# Side-chain replacements in a minibinder against an actinomycete immunity protein

Target, immunity protein 51 of a polymorphic toxin system from Actinomycetes: MVTEADFAAFTAVSLVQGSTSNSVIFSPGGSTDRHTLGVFAEAGLEGGGYDWQGAVHALALDRDEDLPNRFRFDSEAGMFCAYGTDLAALHAVAGLVEELIADEALLRASLVKAGEKDLLD

Starting binder, 74 residues: SNLTEAERAERERNERTMKVLAKTAEEIKRLSPKFRKGAEEFERKLANGELDSDELARQAMYFKLVMAEIKKEQ

A model of the two together, with the target as the first chain:
């Protein structure tokens, strides 16, 4: 069973507990993800919250086609956001963000797939 | 219309949070071109009345993270 404590190990992603749902958020452009800006630039993207949403969405579909049905996105230009009541799904999403930060080849491949699936509008 | 006591307390708490975050957004815009866009998005939502309690919690955490990054760069 996934609990709030299981999110403490993440370095870039934060869990936010709300009254009706929980959220995982990530603020692109800081010291933890700055090295990825070149990968986004190769794809013609700024690397904001909507761009991260597209990459995460594509990777989620590849790993578990049901995962995107268990939460909702609510990203902004400056903030990646996924929210819902299923902590296990949110934990999986947080893990995907952390993987994409740590693995530029995976990020590049995920952005290609996001483009192919029209997830970057 | 009449609010319950709990609803009134929540509304007052949200109003205080909005004031604090509005000041923080101004500071972010002054200190960091990199994070200006996020602060402007918050200001737009605030002006349009688009922030419920859950979204305010997200914005509070977001600004905390942004201010921590700005401190690292100083």
């Amino acid at each position: 069973m996934v609990t709030e404590a299981d999110f403490a190990a993440f370095t870039a992603v934060s869990l936010v507990q709300g009254s009706t749902s929980n959220s995982v958020i990530f603020s692109p452009g800081g010291s933890t993800d700055r090295h990825t800006l070149g990968v986004f630039a190769e794809a013609g993207l700024e690397g904001g919250g909507y761009d991260w949403q597209g990459a995460v969405h594509a990777l989620a579909l590849d790993r578990d086609e049901d995962l995107p049905n268990r939460f909702r996105f609510d990203s902004e230009a400056g903030m990646f956001c996924a929210y819902g009541t299923d902590l296990a799904a949110l934990h999986a999403v947080a893990g995907l963000v952390e993987e994409l930060i740590a693995d530029e080849a995976l990020l590049r491949a995920s952005l290609v797939k996001a483009g192919e699936k029209d997830l970057l509008d | 219309s009449n609010l319950t006591e709990a609803e009134r307390a929540e509304r007052e708490r949200n109003e205080r949070t909005m004031k604090v975050l509005a000041k923080t957004a101004e500071e972010i815009k002054r200190l960091s071109p990199k994070f200006r866009k996020g602060a402007e998005e918050f200001e737009r939502k605030l002006a349009n009345g688009e922030l419920d309690s859950d979204e305010l919690a997200r914005q509070a955490m977001y600004f905390k993270l942004v201010m921590a990054e700005i401190k690292k760069e100083q």

The site comprised target strand residues, including Ser14, Ser23 and Ile25, and loops around Ser19, Gly30 and the acidic Asp74 and Glu76. The binder's third helix lay across it, with the second helix alongside. All structures and binding effects described here were computed, not measured.

## Tyr62 to Thr

This variant was predicted to bind about as well as the starting design, which remained the working design. In the third helix, Tyr62 had rested against target Ser27, Gly78 and Met79 and hydrogen-bonded to the Gly78 backbone. Threonine only grazed them, but binder Glu41 gained a hydrogen bond to target Tyr50, perhaps compensating.

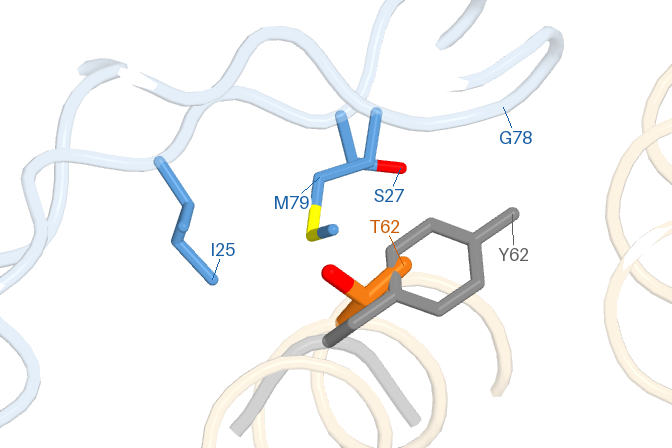
Tyr62 to Thr near target Ile25, Ser27, Gly78 and Met79, with the old side chain gray, the new orange and target residues blue. In every panel, a dashed line is a polar contact in that particular model; the discussion ignores those that don't recur across predictions.

## Arg58 to Leu, Gln59 to Arg, Glu69 to His and Lys72 to Arg

These third-helix replacements were predicted to reduce affinity greatly, and the variant could not be placed reliably on the target. Leucine could reproduce neither Arg58's salt bridge to target Asp74 nor its hydrogen bond to Ser23, but the bonding partners of target Glu76 and Ser31 changed too, so no single cause was isolated.

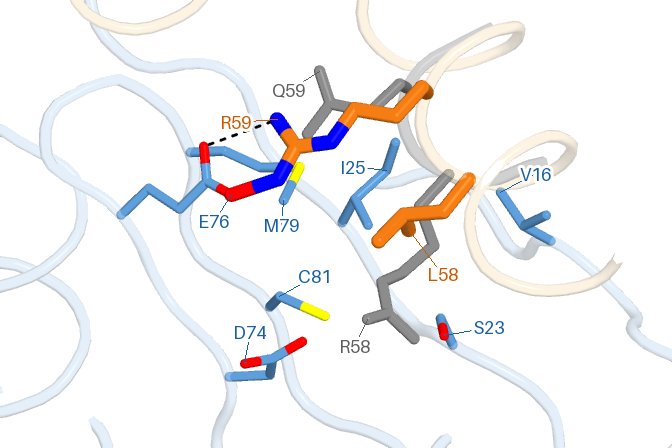
Arg58 to Leu and Gln59 to Arg near target Ser23, Ile25, Asp74 and Glu76.

## Glu69 to Gln

Modelled binding was weaker than in the working design. Late in the third helix, Glu69 had hydrogen-bonded to both backbone and side chain of target Ser31. Glutamine kept the backbone bond and the contact with target Gly30 but lost the hydroxyl, suggesting that a charged carboxylate was the better acceptor.

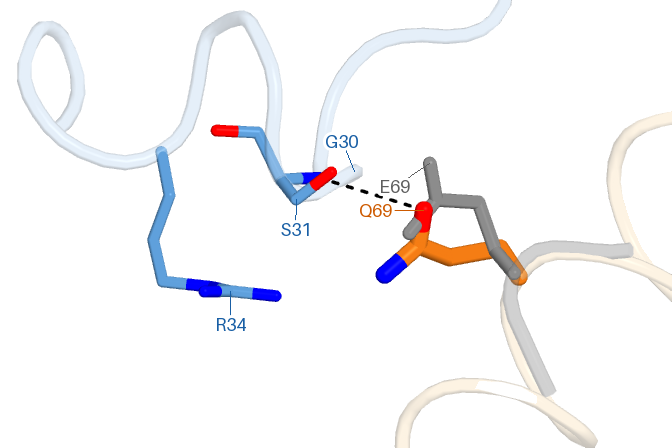
Glu69 to Gln beside target Gly30, Ser31 and Arg34.

## Glu69 to Pro

Proline brought a large predicted impairment. It made no lasting target contact, abandoning the Gly30–Ser31 loop, and may also have distorted the helix.

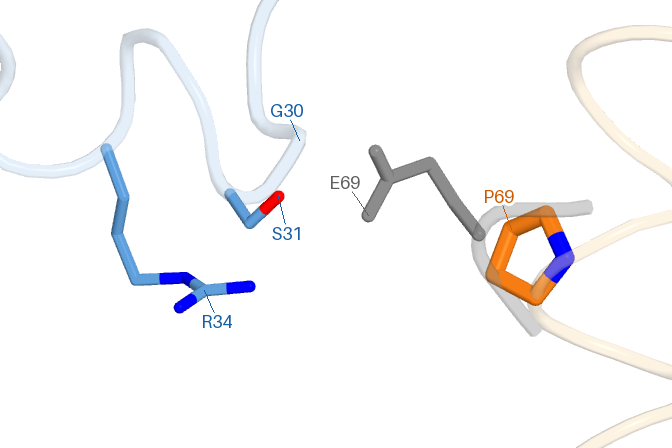
Glu69 to Pro beside target Gly30, Ser31 and Arg34.

## Glu55 to Pro

Against the working design, this variant was probably a far weaker binder, and its placement was uncertain. Glu55 had sat near the like-charged target Asp74, so lost contacts did not explain the result. Proline may have disturbed the beginning of the third helix.

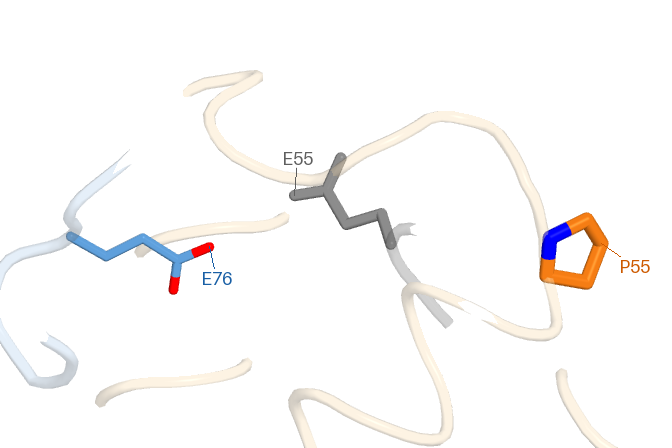
Glu55 to Pro near target Glu76, with the variant laid onto the earlier design's pose.

## Lys37 to Tyr, Tyr62 to Glu, Glu69 to Gly and Lys72 to Arg

The combination was computed to lower affinity sharply, with no dependable binding arrangement. Second-helix Lys37 had contacted target Ala77. Glycine removed the carboxylate that held target Ser31, while glutamate introduced charge where an aromatic ring had met target Met79. Any of these changes could have contributed.

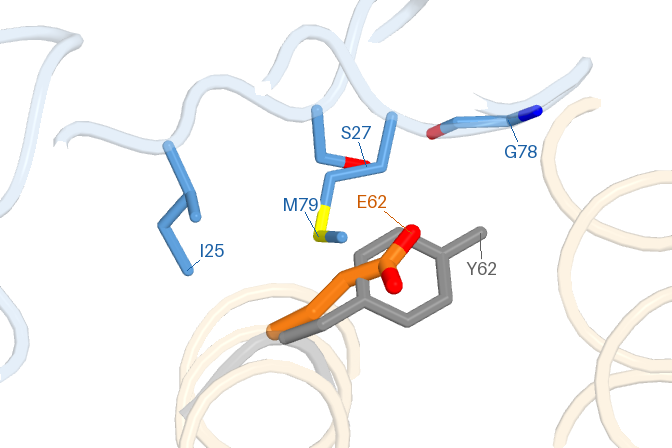
Tyr62 to Glu near target Ile25, Ser27, Gly78 and Met79.

## Phe35 to Tyr

Predicted binding was stronger, and this variant became the working design. Both rings, projecting from the second helix, only brushed the target loop around Gly29. A hydroxyl may suit that exposed backbone, although the contacts at this stage offered no clear explanation.

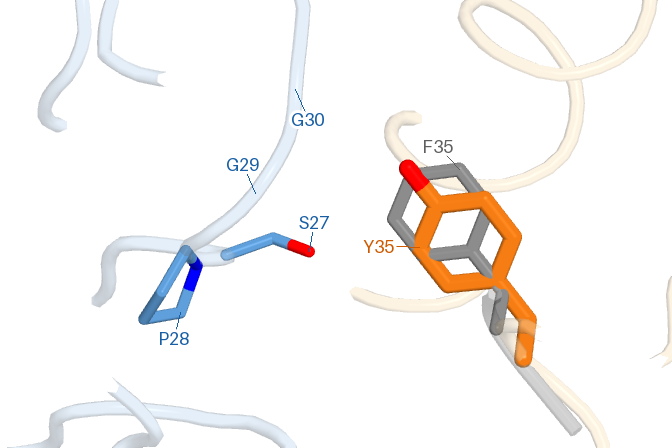
Phe35 to Tyr beside target Ser27, Pro28, Gly29 and Gly30.

## Tyr35 to Ile

Isoleucine produced a severe predicted impairment. It lost touch with the target, and neighbouring binder Lys34 lost its hydrogen bond to the target Gly29 backbone, although binder Glu73 gained a salt bridge to target Arg34. An aromatic ring may have been needed to seat this part of the helix.

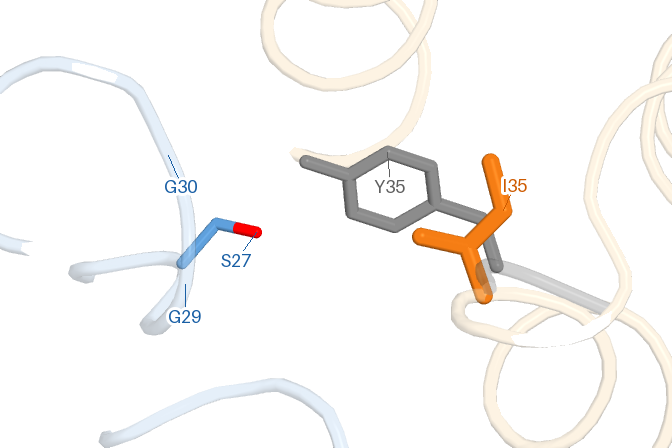
Tyr35 to Ile beside target Ser27, Gly29 and Gly30.

## Lys23 to Ala

This variant was probably as good a binder as the working design, which was retained. Neither side chain at this first-helix position engaged the target consistently.

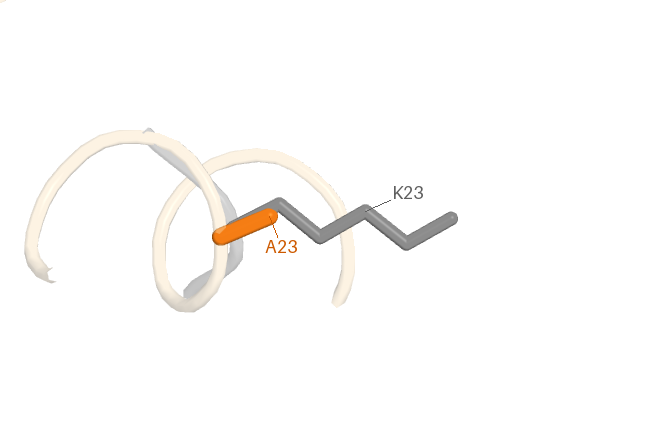
Lys23 to Ala, with no target residue close enough to be drawn.

## Lys34 to Met, Lys45 to Ile, Asp54 to Tyr and Leu65 to Arg

Together these replacements were predicted to cut affinity substantially. Asp54, early in the third helix, had hydrogen-bonded to target Ser19, Thr20 and Ser21; tyrosine exchanged that network for bonds to target Asn22 and Ser23. Met34 lost the bond to target Gly29, and Ile45 the salt bridge to target Glu76. New bonds from Arg65 to target Thr11, Ala12 and Ser14 apparently could not compensate.

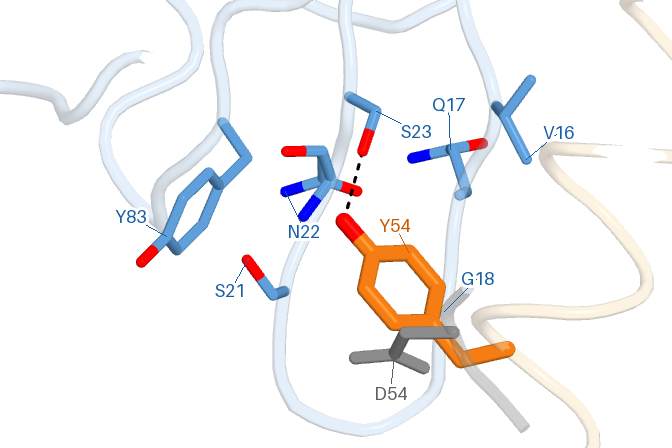
Asp54 to Tyr near target Gly18, Ser21, Asn22 and Ser23.

## Glu10 to Gln, Lys34 to Ser, Tyr62 to Leu and Glu69 to Arg

Computed binding was weaker than in the working design. Gln10 lost a marginal contact with target Ser19, Ser34 released target Gly29, and Leu62 retained only target Met79. Arg69 bonded to the backbone of target Ser27 and Pro28 instead of Ser31. Their individual effects could not be separated.

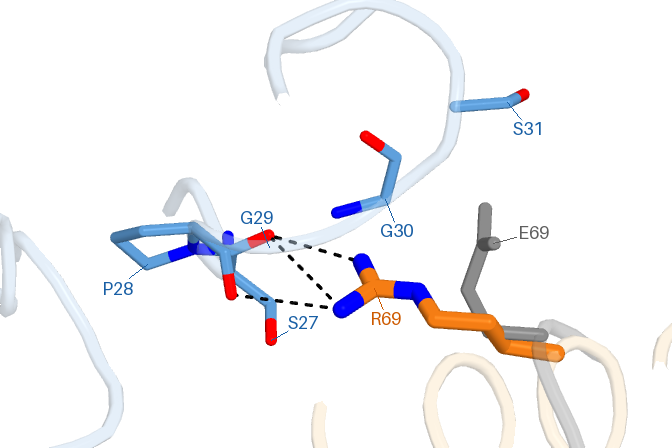
Glu69 to Arg along the target loop from Ser27 to Ser31.

## Gln59 to Tyr, Met61 to Leu, Tyr62 to Asn and Leu65 to Lys

This third-helix set gave a predicted improvement and was carried forward. Tyr59 preserved the hydrogen bond to target Glu76 and added packing against Glu76 and Met79. Leu61 kept the hydrophobic contacts with target Val16 and Ile25, while Asn62 bonded to target Ser27. Lys65 bonded to target Ser14 and the Ala12 backbone, where leucine had made only glancing contact. Better pairing with polar groups plausibly helped, but no replacement could be credited alone.

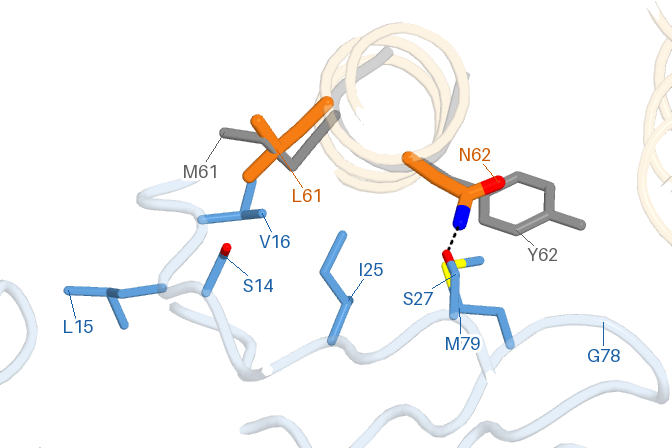
Met61 to Leu and Tyr62 to Asn near target Val16, Ile25, Ser27 and Met79.

## Glu55 to Arg

The variant was probably the stronger binder and became the working design. Arginine turned a like-charge encounter with target Asp74 into a salt bridge, the likeliest source of the gain. Binder Tyr35 and Glu41 also gained hydrogen bonds to target Gly29 and Tyr50, respectively, while binder Asp54, Leu61 and Lys65 gave up some contacts.

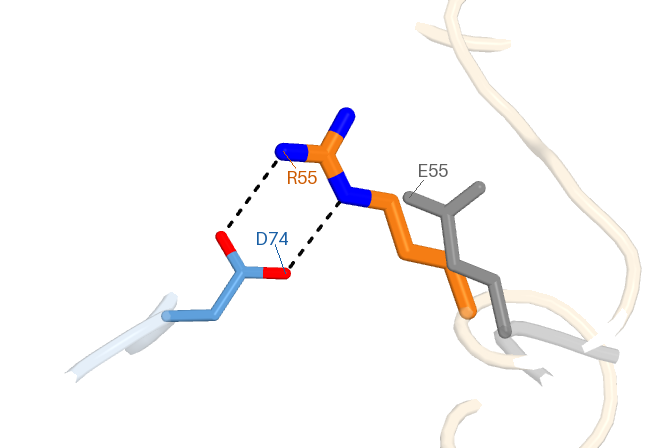
Glu55 to Arg beside target Asp74.

## Glu41 to Pro

The replacement was predicted to be roughly neutral and was not kept. In the second helix, proline lost the hydrogen bonds to target Tyr50 and the Ala77 backbone, but also removed a negative charge near target Glu76. These effects may have cancelled.

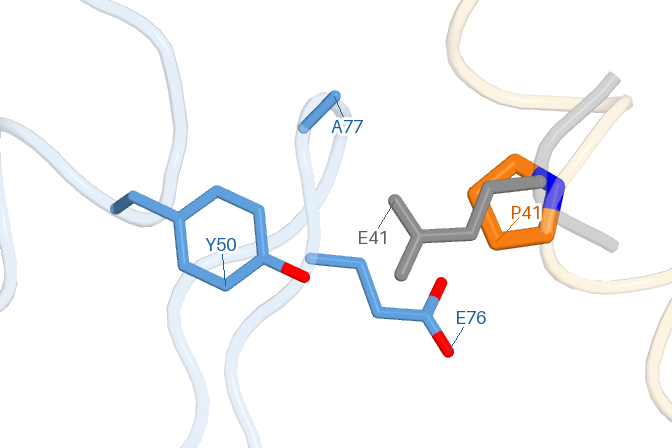
Glu41 to Pro near target Tyr50, Glu76 and Ala77.

## Tyr59 to Phe

Modelled binding was essentially equivalent, and tyrosine stayed. Phenylalanine lost the hydrogen bond to target Glu76 but still lay against Glu76 and Met79, suggesting that the hydroxyl added little.

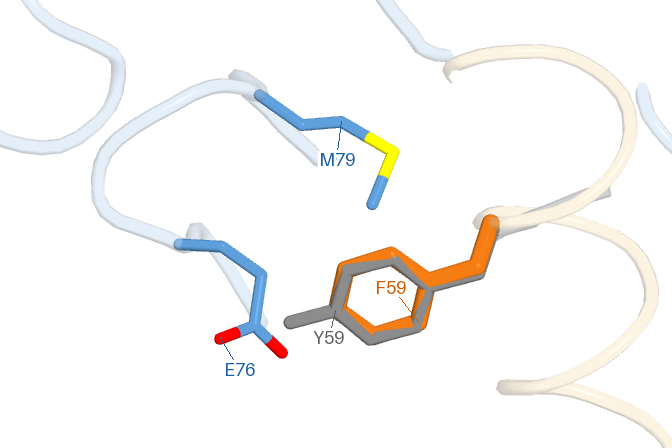
Tyr59 to Phe beside target Glu76 and Met79.

## Glu69 to Lys

Charge reversal brought a probable impairment and was not adopted. Lysine kept contact with target Gly30 and bonded to the Ser27 backbone, but lost Ser31. As with glutamine and proline, weaker predicted binding accompanied loss of the bond to that serine's hydroxyl.

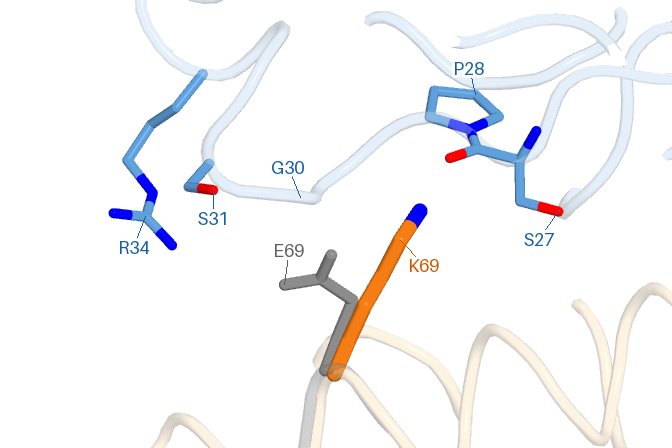
Glu69 to Lys near target Ser27, Gly30, Ser31 and Arg34.

## The final design and the target's preferences

The best design carried Phe35 to Tyr, Glu55 to Arg, Gln59 to Tyr, Met61 to Leu, Tyr62 to Asn and Leu65 to Lys. It was predicted to bind far better than the starting design, through a confidently modelled interface.

Final binder: SNLTEAERAERERNERTMKVLAKTAEEIKRLSPKYRKGAEEFERKLANGELDSDRLARYALNFKKVMAEIKKEQ

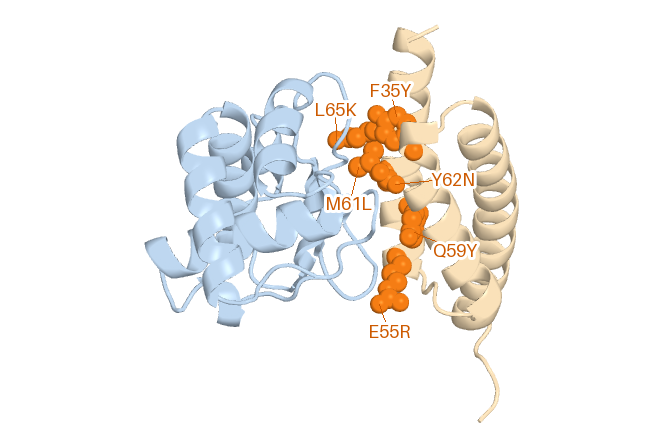
The final complex, target pale blue and binder pale orange, with side chains that differ from the start as orange spheres.

The predictions favored a third helix that matched the target's polar groups: arginine at binder position 55 for target Asp74, and glutamate at 69 for target Ser31. Binder Asp54, holding the target's Ser19–Ser21 loop, and Arg58, spanning target Ser23, Ile25 and Asp74, also appeared worth preserving, although each was replaced only in combination. As a group, an aromatic ring at binder position 59, leucine at 61 and hydrogen-bonding side chains at 62 and 65 suited the surface between. In the second helix, position 35 favored an aromatic residue beside target Gly29, preferably tyrosine.

Binder positions 23 and 41 tolerated the replacements tried, as did 62 with threonine. The predictions argued against proline at 55 or 69, isoleucine at 35, and giving up the carboxylate at 69.